Tuning a helical minibinder against a FlgD/Vpr Ig-like domain

The surface covered by this binder is a patch of beta strands and an adjoining loop, where hydrophobic side chains lie among positively charged ones. It belongs to our target, a bacterial FlgD/Vpr Ig-like domain-containing protein.

Target sequence: MQQTTDGGYIITGWTNSFGNGNDDAWLIKVENPLVEIDESFIPNVFALHQNYPNPFNPFTTVRYDLPEDAMVNITIYNMIGRQVRTLISNHQSAGYKSVQWNATNDAGSPVSAGIYLYMIQTGEFRQTKKMVLLK

Starting binder, 64 residues in three helices: SDEEIEEEMLKFYARFRENGPENAPEILEELREFLRERGESEEVVRNAARFFLVFVYENFDEAQ

The two are predicted to dock like this:
Amino acid sequence: MQQTTDGGYIITGWTNSFGNGNDDAWLIKVENPLVEIDESFIPNVFALHQNYPNPFNPFTTVRYDLPEDAMVNITIYNMIGRQVRTLISNHQSAGYKSVQWNATNDAGSPVSAGIYLYMIQTGEFRQTKKMVLLK
Amino acid sequence: SDEEIEEEMLKFYARFRENGPENAPEILEELREFLRERGESEEVVRNAARFFLVFVYENFDEAQ
């Protein structure tokens, strides 16, 4: 280890008195452990899944898959086409993801029962699904 | 109000159900005109058209 900087390598298990000089700590604080990650934890494709529960009142969960790091936008619209709520607008790492909506708009106010649509956009991937809010 | 507009849009969806998928282009154009007449932006009109197509495709396969 060392590493080089983090030379993710031989350093695994070696370094680190580098900015922190901790004899005992280096044995316990290997910051780059060998992680045996099954590829099944990383999706193969972008996907937007149907919300659950559906219909809902007032909580529902939207699951989505990111096969690579991406800038993610998830937005709720009413059926007229006007935006109701931005749920996600940030950069995220690859993985199986989820987000909850509690039937409130961007101002924090409850919305009416009815049909709503949620759209994911990540680069060129875009998909829209509908959901039904009961009251 | 948005509720009134939504009620009218549900009527467009009901017409699709009653008349079958071959009328979707006509119903879609009437929906666009309805929203434009009420002063909605072209962005909203495009979103509404997209969302109508999402609904139509989901029901279109079942109507077969």

Every structure and binding outcome here comes from computation, not measurement. Each candidate mutates the best design so far and is compared with it.

What do Glu3→His, Tyr13→Asp and Arg50→Glu mean for binding?

Prediction: Decline, and a steep one. Originally, binder Glu3 hydrogen-bonds to target Ser112, binder Tyr13 rests on target Met79, and binder Arg50 sits near the similarly charged target Arg126. The mutant cannot be placed reliably, so the cause is unclear.

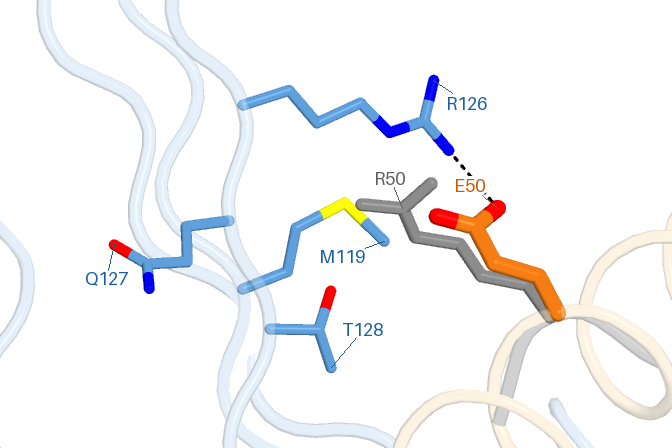
Arg50→Glu near target Met119, Arg126 and Thr128, with the old side chain gray, the new one orange and target residues blue. Throughout, dashed lines are the polar contacts of just the one model drawn; the text follows the consensus of the predictions, so the two can differ.

Do Leu35→His, Glu40→Asp and Val44→Glu weaken the binder's hold?

Prediction: Yes, greatly. The original residues gather around Ile80, Gly81 and Arg82 of the target loop. No dependable pose emerges, though burying polar groups beside that isoleucine could be costly.

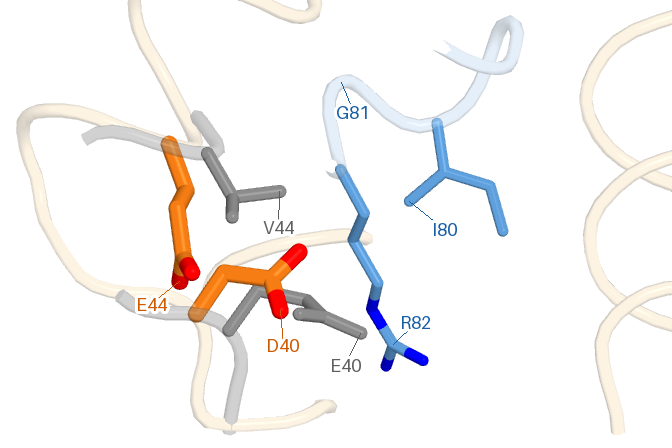
Val44→Glu and Glu40→Asp, overlaid on the earlier pose, with target Ile80, Gly81 and Arg82.

What do Ile5→Lys and Val44→Ser do to the interaction?

Prediction: They tighten it, and both are kept. In helix 1, Lys5 preserves the contact with target Ile80. In helix 3, Ser44 only grazes the target loop that valine pressed against, while binder Ala48 gains contact with Ile80. The smaller residue may let the loop settle in, but neither mutation is tested alone.

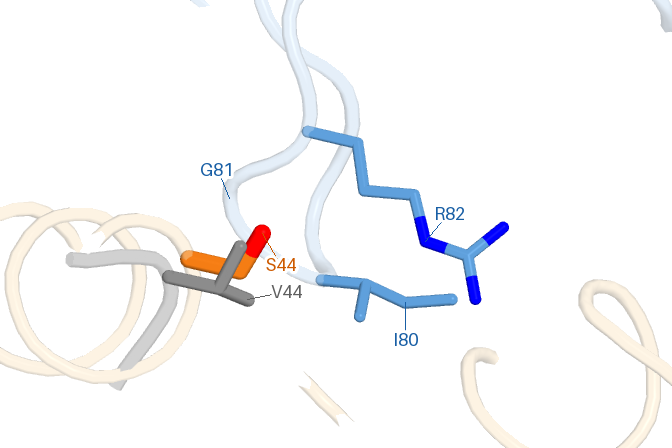
Val44→Ser beside target Ile80, Gly81 and Arg82.

Does Glu40→Leu tighten or loosen the modelled complex?

Prediction: It tightens the complex and carries forward. This binder loop position trades its salt bridge with target Arg82 for packing against that residue, still touching target Ile80. Leucine may suit their hydrocarbon portions. Binder Asp2 and Glu3 also gain hydrogen bonds, to target Asn78 and Ser112 respectively.

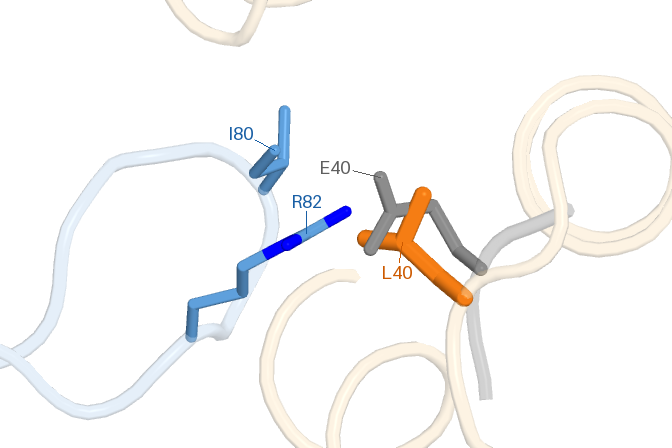
Glu40→Leu beside target Ile80 and Arg82.

Which word sums up the effect of Phe51→Leu on binding?

Prediction: Improvement, so leucine stays. From helix 3, phenylalanine touches target Tyr77, Gly81, Leu117 and Thr128. Leucine keeps Leu117 and exchanges the others for Met79, Ile115, Tyr116 and Lys130, while binder Tyr13 reaches target Ile115. The smaller, branched side chain seems to seat the binder better on the strands.

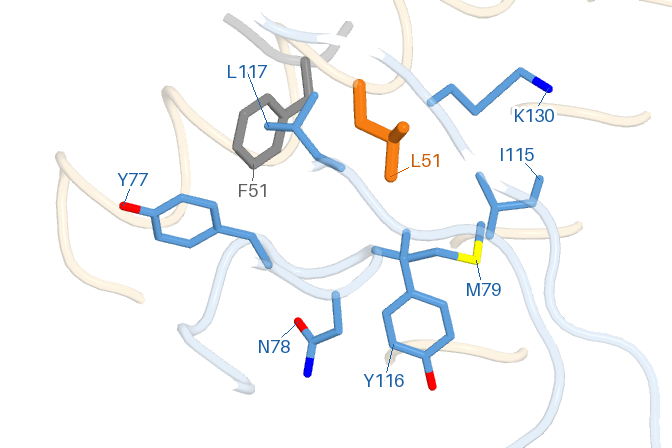
Phe51→Leu among target Tyr77, Met79, Ile115, Leu117 and Lys130.

Does Glu6→Ala reduce the binder's grip?

Prediction: Yes, sharply. Glu6, in helix 1, hydrogen-bonds to target Asn78, whereas alanine merely brushes target Met79 and Ile80. The binder shifts and its Tyr13 leaves target Ile115, suggesting that glutamate helps position the helix.

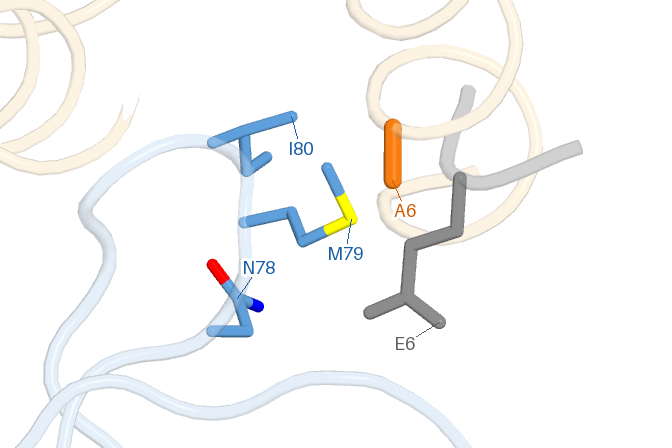
Glu6→Ala beside target Asn78, Met79 and Ile80.

How does the interaction respond to Ser44→Val and Leu51→Phe?

Prediction: It loosens considerably. Binder Ser44 by now hydrogen-bonds to the backbone of target Gly81, which valine's side chain cannot do. Phenylalanine returns to its former contacts, giving up target Met79 and Ile115. Either reversal could contribute.

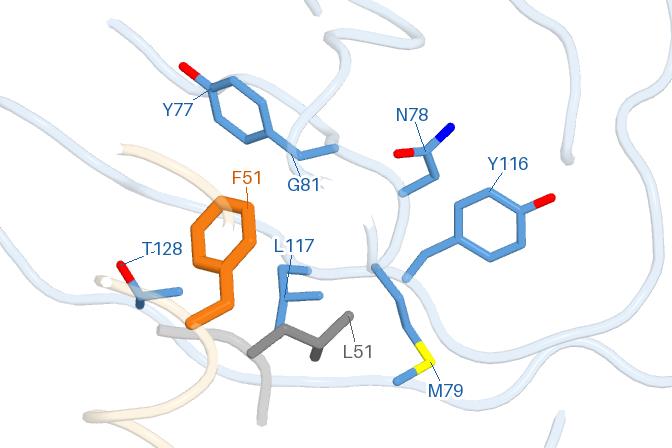
Leu51→Phe among target Tyr77, Met79, Gly81, Leu117 and Thr128.

In the model, is the complex tighter or looser with Ile27→Val, Phe55→Ile and Asp61→Arg?

Prediction: Tighter, and all three join the best design so far. Ile55 in helix 3 lies against target Lys130, as phenylalanine did, and binder positions 27 and 61 make no consistent contact before or after. Binder Glu6 gains packing with target Met79, but the contacts do not clearly explain the improvement.

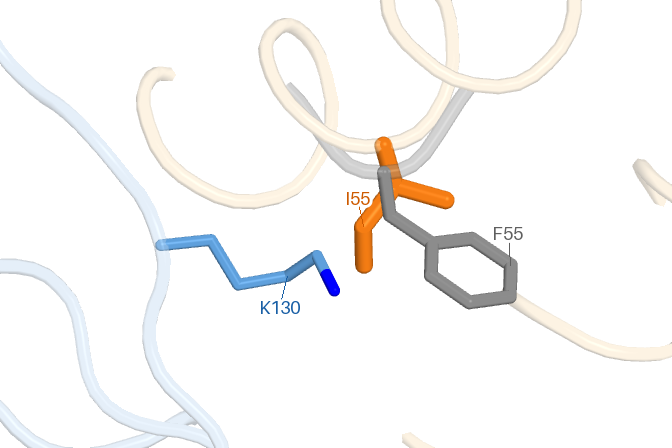
Phe55→Ile beside target Lys130.

Put briefly, what follows for binding from Arg50→Ile and Glu58→Tyr?

Prediction: A large decline. In helix 3, position 50 moves from target Met119 to Leu117 and Thr128, shedding its charge near target Arg126. Tyr58 touches target Lys130 but cannot replace glutamate's salt bridge. That loss may matter, as may contacts lost by binder Glu6 and Tyr13.

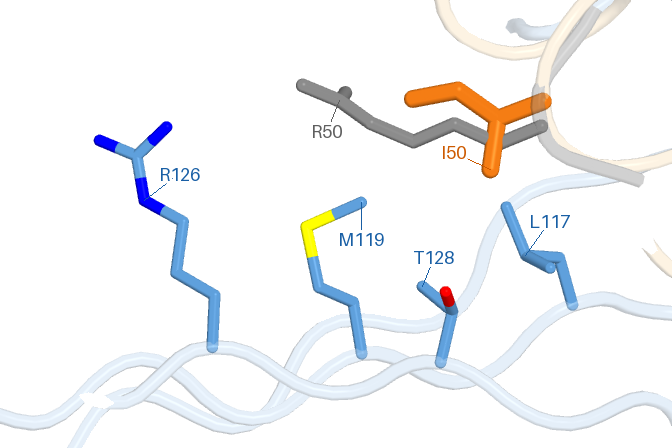
Arg50→Ile among target Leu117, Met119, Arg126 and Thr128.

Is the hold any weaker with Asp2→Tyr, Tyr13→Trp and Val54→Gln?

Prediction: Yes, much weaker. Binder position 2 swaps its salt bridge with target Arg82 for a hydrogen bond to the target's Met79 backbone. Trp13 reaches target Leu117 and Lys130 instead of Ile115, and Gln54 leaves Lys130 to hydrogen-bond with target Thr128. The binder moves, perhaps to accommodate the added bulk, and its Ser44 loses target Gly81.

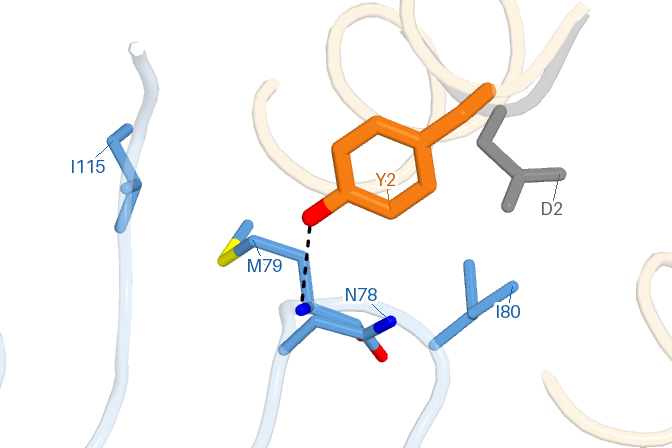
Asp2→Tyr near target Asn78, Met79 and Ile80, with the old binder overlaid on the new pose.

What happens to the interaction with Asp2→Ala, Glu6→Arg and Glu58→Leu?

Prediction: It loosens drastically, leaving no trustworthy pose. The three acids engaged target Arg82, Asn78 and Lys130, respectively. Removing them while adding an arginine probably suits this positively charged patch poorly.

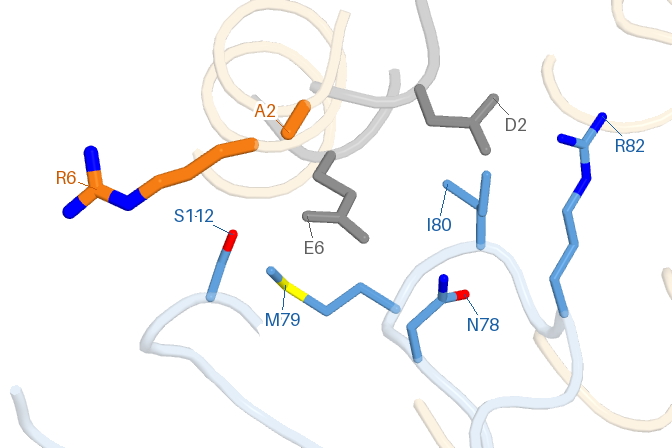
Glu6→Arg and Asp2→Ala, overlaid on the earlier pose, with target Asn78, Met79, Ile80 and Arg82.

Does Tyr13→Arg make the computed complex tighter or looser?

Prediction: Far looser. The tyrosine, in helix 1, covers target Met79 and Ile115, and with arginine the binder's placement becomes uncertain. A flexible, charged side chain is probably a poor substitute for a ring on this hydrophobic spot.

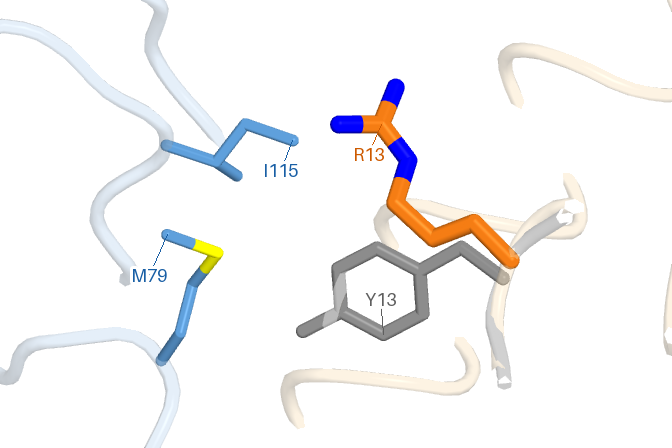
Tyr13→Arg, overlaid on the earlier pose, with target Met79 and Ile115.

In short, what effect do Leu40→Glu and Asn59→Phe have on binding?

Prediction: Essentially none, and neither is kept. Binder Glu40 regains its salt bridge with target Arg82, while position 59 has no steady contact either way. Binder Glu6 and Ser44 lose their hydrogen bonds, so gains and losses may cancel. Leucine's earlier advantage may depend on its surroundings.

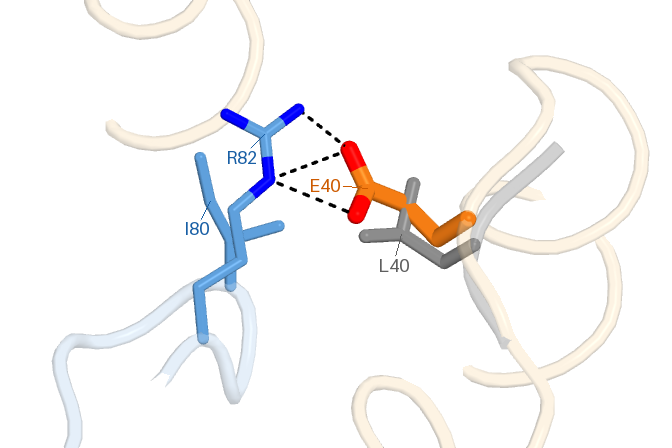
Leu40→Glu beside target Ile80 and Arg82.

Does Glu6→Ala lessen the hold now that the binder carries Val27, Ile55 and Arg61?

Prediction: Yes, again by a wide margin. Alanine keeps contact with target Met79 but loses the hydrogen bond to target Asn78. The previous candidate tolerates losing that bond, so it is unlikely to be the whole story. Both alanine candidates also separate binder Tyr13 from target Ile115.

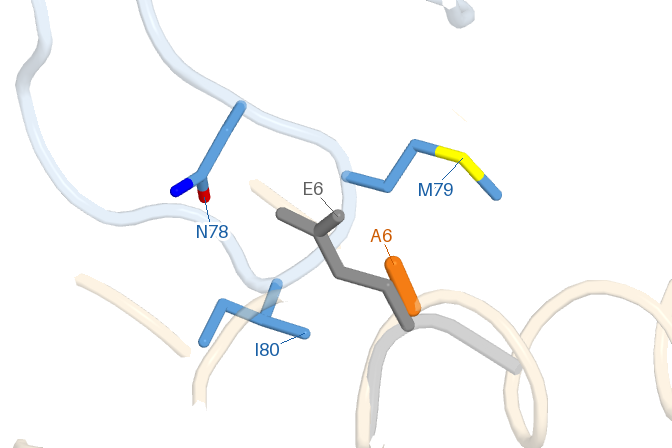
Glu6→Ala with target Asn78, Met79 and Ile80.

How do Lys5→Tyr, Leu10→Ile and Glu58→Tyr affect the interaction?

Prediction: They loosen it severely. Beforehand, binder Lys5 and Leu10 lean on target Ile80 and Met79, respectively, and Glu58 pairs with target Lys130. That salt bridge is no longer possible, but without a credible pose the contacts cannot identify a cause.

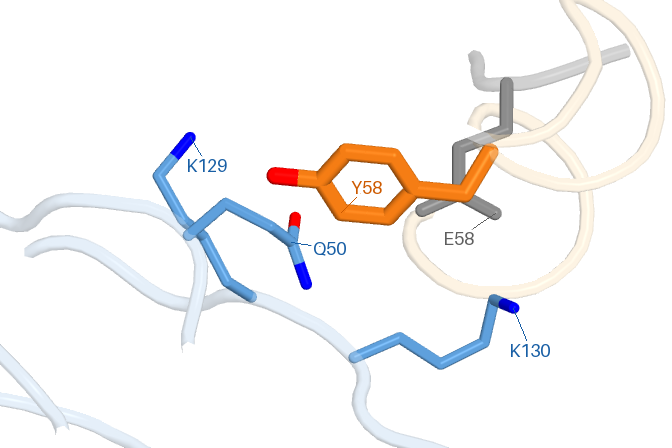
Glu58→Tyr, overlaid on the earlier pose, with target Gln50, Lys129 and Lys130.

Do Leu40→Glu, Arg50→Leu and Leu51→Phe tighten or loosen the modelled complex?

Prediction: They loosen it substantially. Glu40 restores the salt bridge to target Arg82, but Leu50 only skims the strands where arginine lay against target Met119. Phe51 retains target Met79, Ile115 and Leu117, yet the binder shifts and its Glu6, Tyr13 and Ser44 lose contacts. The larger ring may contribute, though its effect is not isolated here.

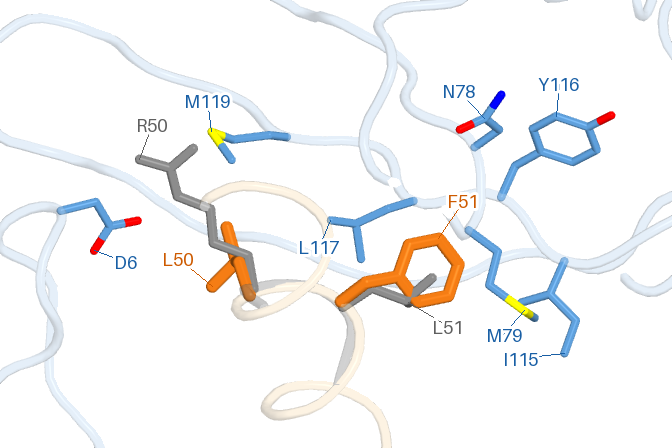
Leu51→Phe and Arg50→Leu near target Met79, Ile115, Leu117 and Met119, with the old binder overlaid on the new pose.

The best design overall combines Ile5→Lys, Ile27→Val, Glu40→Leu, Val44→Ser, Phe51→Leu, Phe55→Ile and Asp61→Arg. It is predicted to bind far better than the start, with a confidently modelled interface.

Final sequence: SDEEKEEEMLKFYARFRENGPENAPEVLEELREFLRERGLSEESVRNAARLFLVIVYENFREAQ

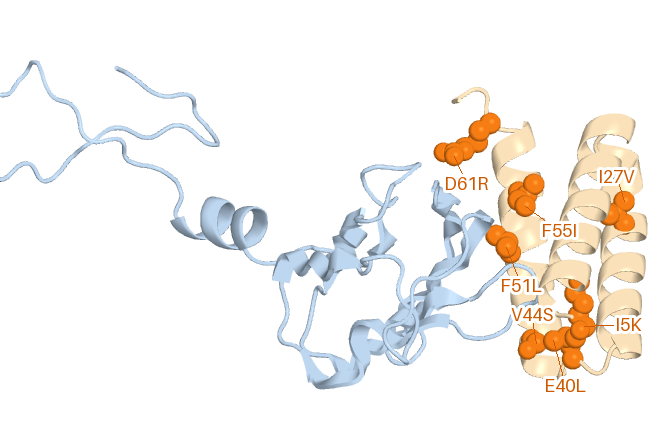
The final complex, with the target pale blue, the binder pale orange and side chains that differ from the start as orange spheres.

For this target, the predictions favor a binder that surrounds the loop's Met79 and Ile80 and reaches Ile115 and Leu117 on the strands. Binder Met9, Leu10, Tyr13 and Leu51 cover the methionine, while Asp2, Lys5, Leu35 and Ala48 meet target Ile80. Single mutations support leucine over phenylalanine at binder position 51, tyrosine over arginine at 13 and glutamate over alanine at 6. Leucine is favored at 40 too, though less consistently.

Grouped mutations give softer support to a small hydrogen-bonding residue at binder position 44, beside target Gly81, and to acids at 2 and 58, facing target Arg82 and Lys130. The predictions argue against stripping those acids, putting a charge at position 13, or adding bulk that wins new contacts while moving the binder off its existing ones.